Client: A tyrosine sits on one of the helices at this site, with an arginine a turn further along. The target is a PadR family transcriptional regulator from a Gemmatimonadota bacterium, possibly just one domain of it, and the binder is a nanobody.

Target sequence: MGKYLLGEFEHLVLLTIIRLGDSAYGVSITNDLTAQTGKEVAQAATYLTLRRLEEKGWITGSAGEATAKRGGRVKRYYRITHAGLARVKESRDTLLSMWSGIGEQLS

Starting nanobody: QVQLQESGGGLVQAGGSLRLSCKASGITSSGYHYTWYRQAPGKERELVALITYDNDGSTVDSVKGRFTISRDNVQNTVYLEMNNLKPEDTAVYYCNAERDGGDDDYWGQGTQVTVSS

Folding the sequences together gives this model.
């Protein structure tokens, strides 16, 4: 039982990190969010959220190798932690439970 | 030696405005993301706003429309423009600089903002 509900954008970012696996860094996360949601996502909003999630211990970041595409800049890659994964599952299960009481009303 | 120095805090009445500055020395600001944090008495430090190394800024929802983050890389300074201040904005405000792609970051000592009702 968590004392803090995942915000909607926090939830989406965590799912995107899971989806991207080894390729999750600021730009790729933002691009995948835009592709999956069909909405424009500001890069700064992604970075702000990544910082919060890392501070909570739900993701970890590490420096990767530089690539020519960024002029040799090192990318910071993100992975979900055990605690982060547990938090995502808890939030999903809560939402699914609440949906079960109203799903027929929405059709 | 890297140092961040916040300034611009003070006492202001609700509805008022303040502009916080974070001046960096010992680094070239253009390679850093900057984040403003705040900490009220008895509460945990919380994120307020972030501006990326390439000048894209965002604020948390609780201050959206009231606070704006910006940067001047020539002067190595980052700003937090705070408008329509409320008593709940009362806190020590801290500046943090983190190198894009790196693991090193730096903190200022903070500046007090007090909003009276």
């Amino acid at each position: 039982m968590g004392k803090y509900l995942l915000g909607e954008f926090e939830h989406l970012v965590l799912l995107t990190i899971i989806r991207l696996g080894d390729s999750a860094y600021g730009v790729s996360i933002t691009n995948d969010l835009t592709a999956q949601t069909g909405k424009e996502v500001a890069q700064a909003a992604t970075y702000l959220t990544l910082r919060r999630l890392e501070e909570k211990g739900w993701i970890t970041g590490s420096a990767g190798e530089a690539t020519a595409k960024r002029g040799g800049r090192v990318k910071r890659y993100y992975r979900i932690t055990h605690a982060g994964l547990a938090r995502v599952k808890e939030s999903r299960d809560t939402l699914l439970s609440m949906w079960s009481g109203i799903g027929e009303q929405l059709s | 030696q890297v140092q961040l120095q916040e300034s611009g805090g003070g006492l202001v009445q609700a509805g008022g405005s303040l502009r916080l500055s974070c001046k960096a020395s010992g680094i070239t600001s253009s390679g850093y993301h900057y984040t403003w944090y705040r900490q009220a008495p008895g509460k945990e430090r919380e994120l307020v706003a972030l501006i990326t190394y390439d000048n894209d800024g965002s604020t948390v929802d609780s201050v959206k429309g009231r606070f704006t983050i910006s940067r001047d890389n020539v002067q190595n300074t980052v700003y937090l423009e705070m408008n329509n201040l409320k008593p709940e904005d009362t806190a020590v405000y801290y500046c943090n600089a983190e190198r894009d792609g790196g693991d090193d970051d730096y903190w200022g000592q903070g500046t007090q903002v007090t909003v009276s009702s």

Consultant: Every structure and outcome here is computed, not measured, and may be mistaken. Numbering runs sequentially along each chain, with no antibody scheme. The starting nanobody, our initial working design, has no reliably predicted position on the target.

Client: What about mutating the binder's threonine 35 to valine, in CDR1?

Consultant: Without a settled pose, Thr35 has no known partner. Predicted affinity decreases. Replacing its hydroxyl with a methyl leaves the binder unplaced, so contacts offer no explanation.

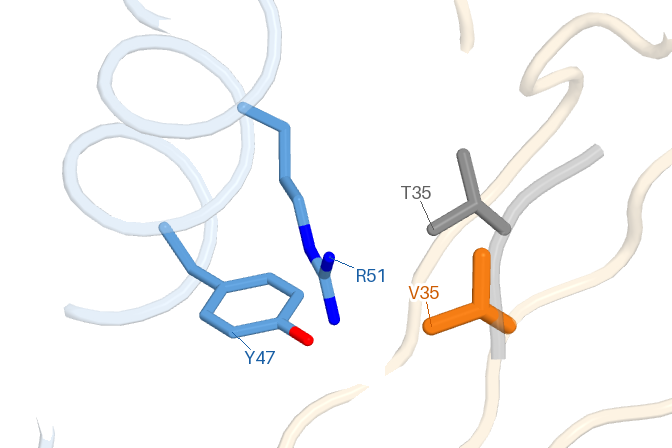
Threonine 35 to valine near target Tyr47 and Arg51, with the old side chain gray, the new one orange and target residues blue. Only one of the repeated predictions is pictured each time, with dashes for its possible hydrogen bonds; only those that persist from model to model count as bonds in the text.

Client: And histidine 33 to tyrosine in CDR1, with threonine 52 to isoleucine and aspartate 56 to methionine in CDR2?

Consultant: None of the three has defined contacts. The variant is expected to be a weaker binder. These greasier side chains bring no dependable pose, and none can be blamed individually.

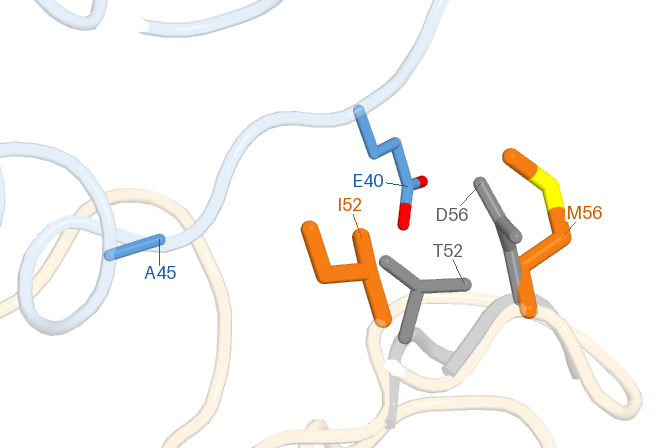
Threonine 52 to isoleucine and aspartate 56 to methionine near target Glu40 and Ala45, with the old binder laid onto the new pose.

Client: How about threonine 35 to serine, glycine 57 to serine and aspartate 105 to asparagine?

Consultant: That is a mutation in each CDR, again at residues without assignable partners. The calculation disfavors the combination. Placement stays uncertain, as does the cause.

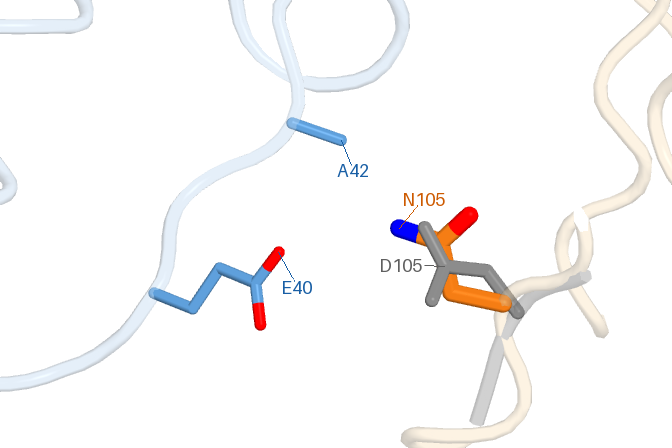
Aspartate 105 to asparagine near target Glu40 and Ala42, with the old binder laid onto the new pose.

Client: What of histidine 33 to phenylalanine, tyrosine 53 to aspartate and aspartate 56 to serine?

Consultant: These CDR1 and CDR2 residues also start without known contacts. Predicted affinity increases, and this becomes the working design. A pose emerges in which the binder's Phe33 lies against target Tyr47, while its Ser56 hydrogen bonds to the backbone of target Gln43 and Ala44. Binder Asp53 has no lasting partner. A nonpolar ring suits a tyrosine's face, and a small hydroxyl can get close to backbone, but the credit cannot be divided.

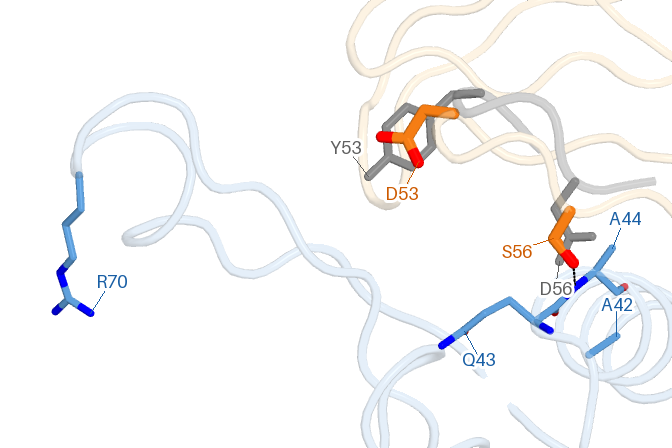
Aspartate 56 to serine and tyrosine 53 to aspartate, with target Ala42, Gln43, Ala44 and Arg70.

Client: From there, what happens with serine 56 to glycine and aspartate 100 to tyrosine?

Consultant: Ser56 makes those backbone bonds, and Asp100, in CDR3, both hydrogen bonds to and rests against target Tyr47. The modelled interface deteriorates sharply. No trustworthy pose remains, possibly because two polar anchors disappear together.

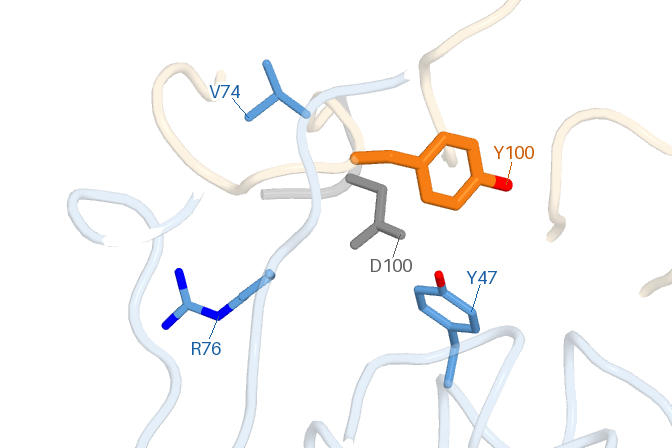
Aspartate 100 to tyrosine, with target Tyr47, Val74 and Arg76.

Client: And aspartate 100 to tryptophan with glycine 101 to methionine?

Consultant: Asp100 engages target Tyr47, while Gly101 only grazes the target's Ala63, Val74, Lys75 and Arg76. This pair is computed to be strongly unfavorable. The binder loses its defined position. The added bulk may crowd CDR3, or the loop may need glycine's flexibility.

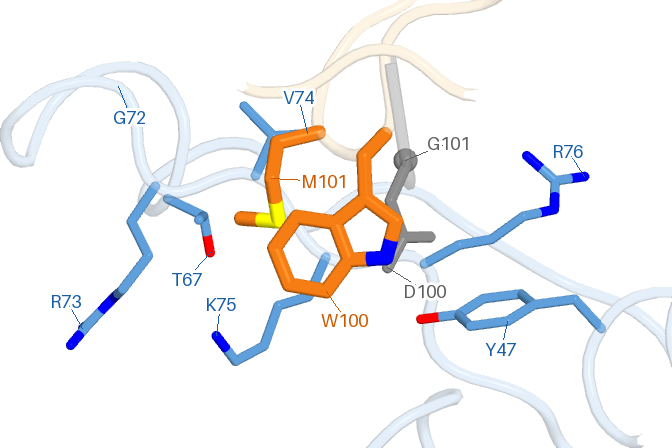
Aspartate 100 to tryptophan and glycine 101 to methionine, laid onto the earlier pose near target Tyr47 and Arg73 to Arg76.

Client: What about phenylalanine 33 to tyrosine, serine 56 to leucine and glycine 101 to tyrosine?

Consultant: Phe33 leans on target Tyr47, Ser56 bonds to the target's backbone, and Gly101 skims the stretch around target Lys75. The expected result is a much weaker binder, with no settled pose. Leucine's side chain cannot replace serine's hydrogen bonds, though either new tyrosine could also be responsible.

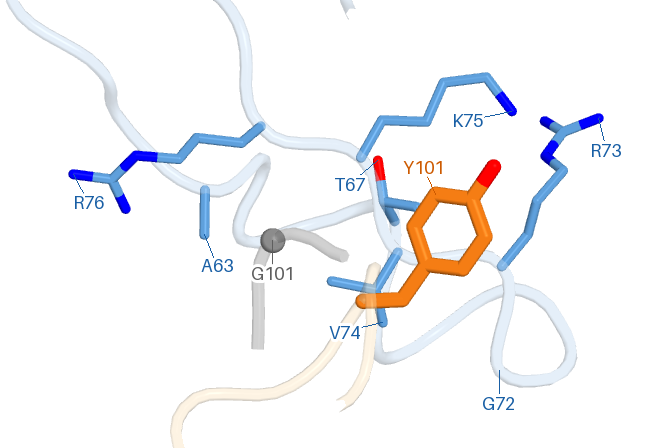
Glycine 101 to tyrosine, laid onto the earlier pose near target Ala63 and Arg73 to Arg76.

Client: Suppose aspartate 100 to tyrosine comes with aspartate 103 to alanine.

Consultant: Asp100 has its hydrogen bond to target Tyr47, and Asp103, also in CDR3, brushes target Ala63. Predicted affinity decreases. Binder Tyr100 still touches Tyr47 but lacks the bond, and Ala103 has no stable contact. The binder's Phe33 and Tyr37 gain packing and a hydrogen bond, respectively, with target Arg51, apparently too little to compensate. Since a pose survives with Tyr100 here, losing Ser56 probably contributes to the collapse of the Gly56 variant.

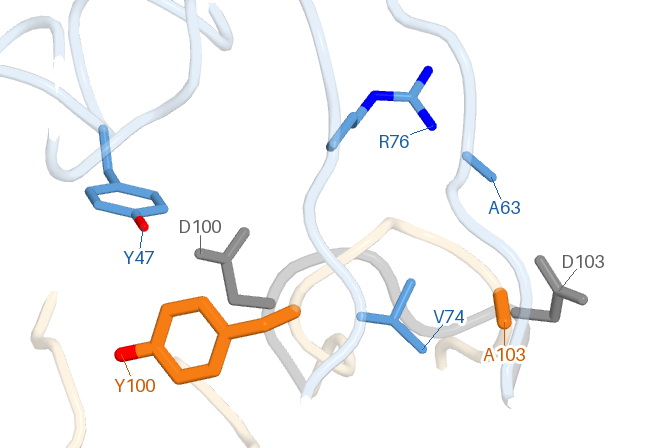
Aspartate 100 to tyrosine and aspartate 103 to alanine, with target Tyr47, Ala63, Val74 and Arg76.

Client: How does glutamate 98 to aspartate fare?

Consultant: Glu98, in CDR3, forms a salt bridge with target Arg51. The modelled interface improves, and the mutation joins the working design. Asp98 keeps the bridge, and the binder's framework Leu47 gains contact with target Arg52 and Glu55. The same charge on a shorter side chain may let the nanobody sit closer to the helix.

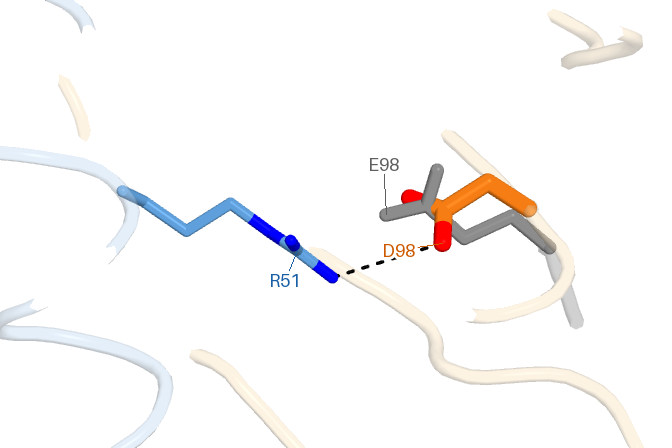
Glutamate 98 to aspartate, with target Arg51.

Client: And phenylalanine 33 to methionine with glycine 57 to alanine?

Consultant: Phe33 rests on target Tyr47, and Gly57 lightly touches target Ala44. The calculation favors this pair, so both enter the working design. Met33 and Ala57 keep those same contacts, while binder Ser56 adds hydrogen bonding to the target's Gln43 backbone and binder Ser58 now meets target Ala45. Methionine may mold to the ring, or alanine may steady CDR2; neither is isolated.

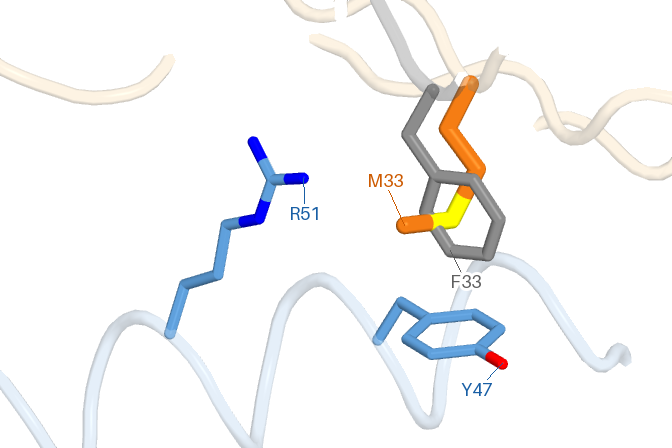
Phenylalanine 33 to methionine, with target Tyr47 and Arg51.

Client: What if we take methionine 33 to phenylalanine and aspartate 100 to glutamate?

Consultant: Both residues touch target Tyr47, Asp100 with a hydrogen bond. Predicted affinity is essentially unchanged, and the working design stays. Phe33 still lies on Tyr47, while the longer Glu100 shifts to target Arg76. One contact may substitute for another, and methionine seems not to be essential.

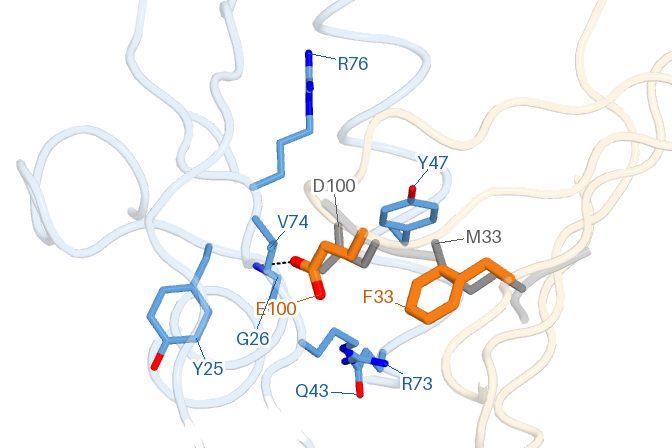
Aspartate 100 to glutamate and methionine 33 to phenylalanine, with target residues including Tyr47 and Arg76.

Client: And serine 58 to alanine alongside aspartate 100 to glutamate?

Consultant: Ser58, in CDR2, sits against target Ala44 and Ala45, and Asp100 bonds to target Tyr47. The pair is computed to be neutral and is not kept. Ala58 preserves the packing, and here Glu100 retains both bond and packing with Tyr47. That suggests the hydroxyl at 58 is dispensable and either acid serves at 100.

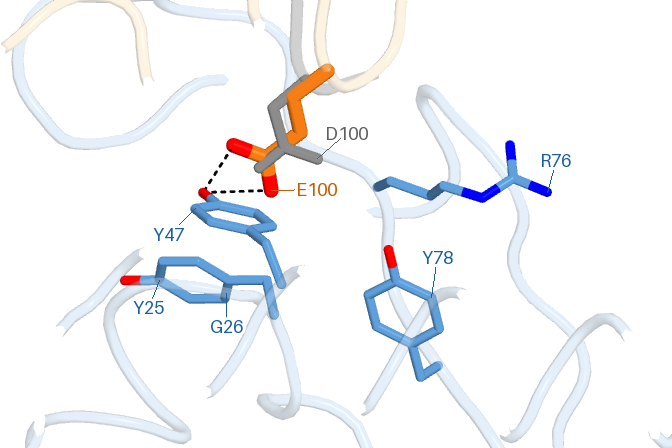
Aspartate 100 to glutamate, with target Tyr25, Gly26, Tyr47, Arg76 and Tyr78.

Client: What does threonine 28 to aspartate do?

Consultant: Thr28, in CDR1, has no persistent contact with the target. The modelled interface neither improves nor deteriorates appreciably, so threonine stays. Asp28 finds no partner either, presumably leaving its charge in solvent.

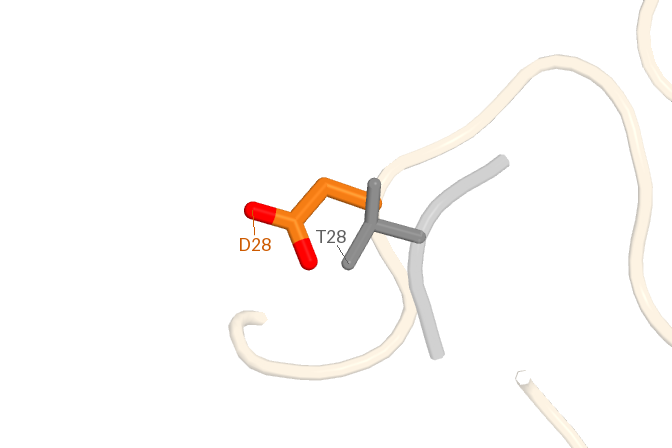
Threonine 28 to aspartate, with no target residue near enough to draw.

Client: How about leucine 50 to glycine, threonine 52 to isoleucine and arginine 99 to isoleucine?

Consultant: In CDR2, Leu50 nestles among the target's Ala44, Tyr47, Leu48 and Arg51, and Thr52 meets its Gln43, Ala44 and Tyr47. Arg99, in CDR3, just reaches target Arg73. Predicted affinity decreases steeply, and the pose is no longer dependable. Removing the leucine plausibly leaves a hole in the middle of the interface, although the other mutations may share the blame.

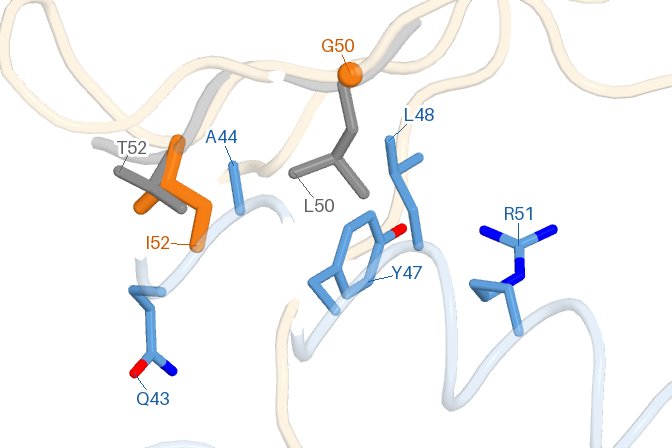
Threonine 52 to isoleucine and leucine 50 to glycine, with target Gln43, Ala44, Tyr47, Leu48 and Arg51.

Client: And glycine 31 to leucine with methionine 33 to histidine?

Consultant: In CDR1, Gly31 has a glancing contact with target Arg73, and Met33 lies on target Tyr47. This variant is disfavored by the calculation. Leu31 and His33 keep the same partners, so contacts don't explain the loss. Histidine may be too polar for that spot, or leucine may strain the loop.

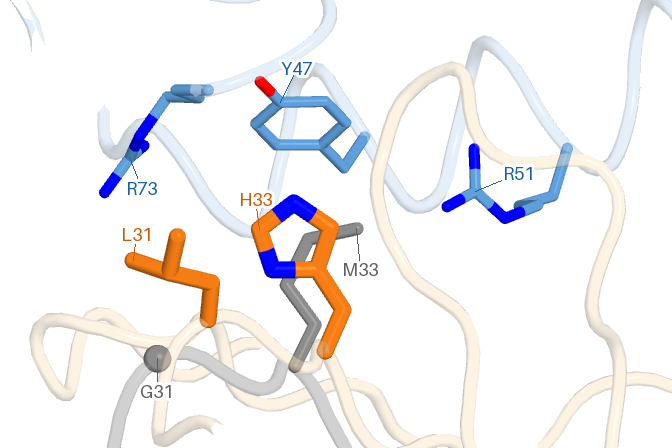
Methionine 33 to histidine and glycine 31 to leucine, with target Tyr47, Arg51 and Arg73.

Client: What about serine 56 to isoleucine?

Consultant: Ser56 hydrogen bonds to the backbone of target Gln43 and Ala44. We expect a far weaker binder, and this mutation alone is enough to lose the pose. Isoleucine is bulky and has no hydroxyl. The site probably wants a small hydrogen bond partner, which also fits the variants with glycine, leucine, methionine or aspartate there, none of which settles on the target.

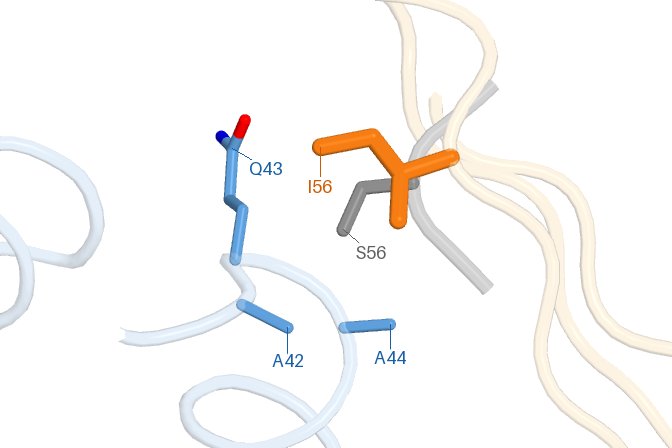
Serine 56 to isoleucine, with target Ala42, Gln43 and Ala44.

Client: Which design comes out best overall?

Consultant: The working design, which differs from the start by histidine 33 to methionine, tyrosine 53 to aspartate, aspartate 56 to serine, glycine 57 to alanine and glutamate 98 to aspartate. It is expected to be a much stronger binder than the start, though confidence in its modelled interface is only moderate.

Final nanobody: QVQLQESGGGLVQAGGSLRLSCKASGITSSGYMYTWYRQAPGKERELVALITDDNSASTVDSVKGRFTISRDNVQNTVYLEMNNLKPEDTAVYYCNADRDGGDDDYWGQGTQVTVSS

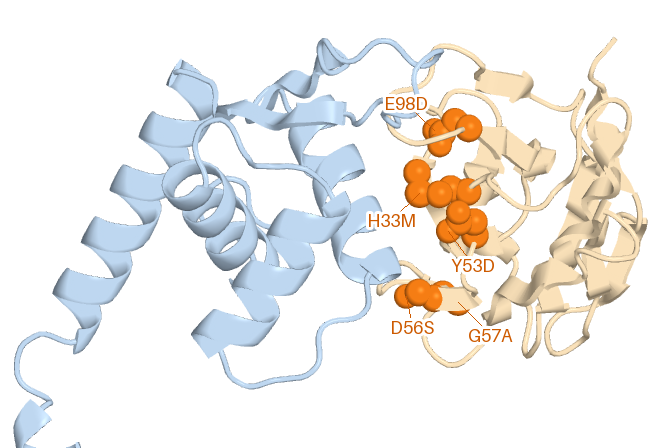
The whole final complex, target pale blue and binder pale orange, with side chains that differ from the start as orange spheres.

Client: So what does this target want from a binder?

Consultant: The predictions favor covering the target's helical stretch from Gln43 to Arg52. Its exposed backbone at Gln43 and Ala44 suits serine at binder position 56. Its Tyr47 suits a nonpolar methionine or phenylalanine at 33 and an acid at 100. Its Arg51 pairs better with aspartate than glutamate at 98, and also hydrogen bonds to binder Thr35. The binder's Leu47, Leu50 and Thr52 supply packing along the helix, with a small serine or alanine at 58 against the target's alanines.

The clearest thing to avoid is a bulky, greasy side chain at 56. The calculations also disfavor aromatic rings at 100, large residues at 101 and removing the leucine at 50, though those warnings rest on combined mutations.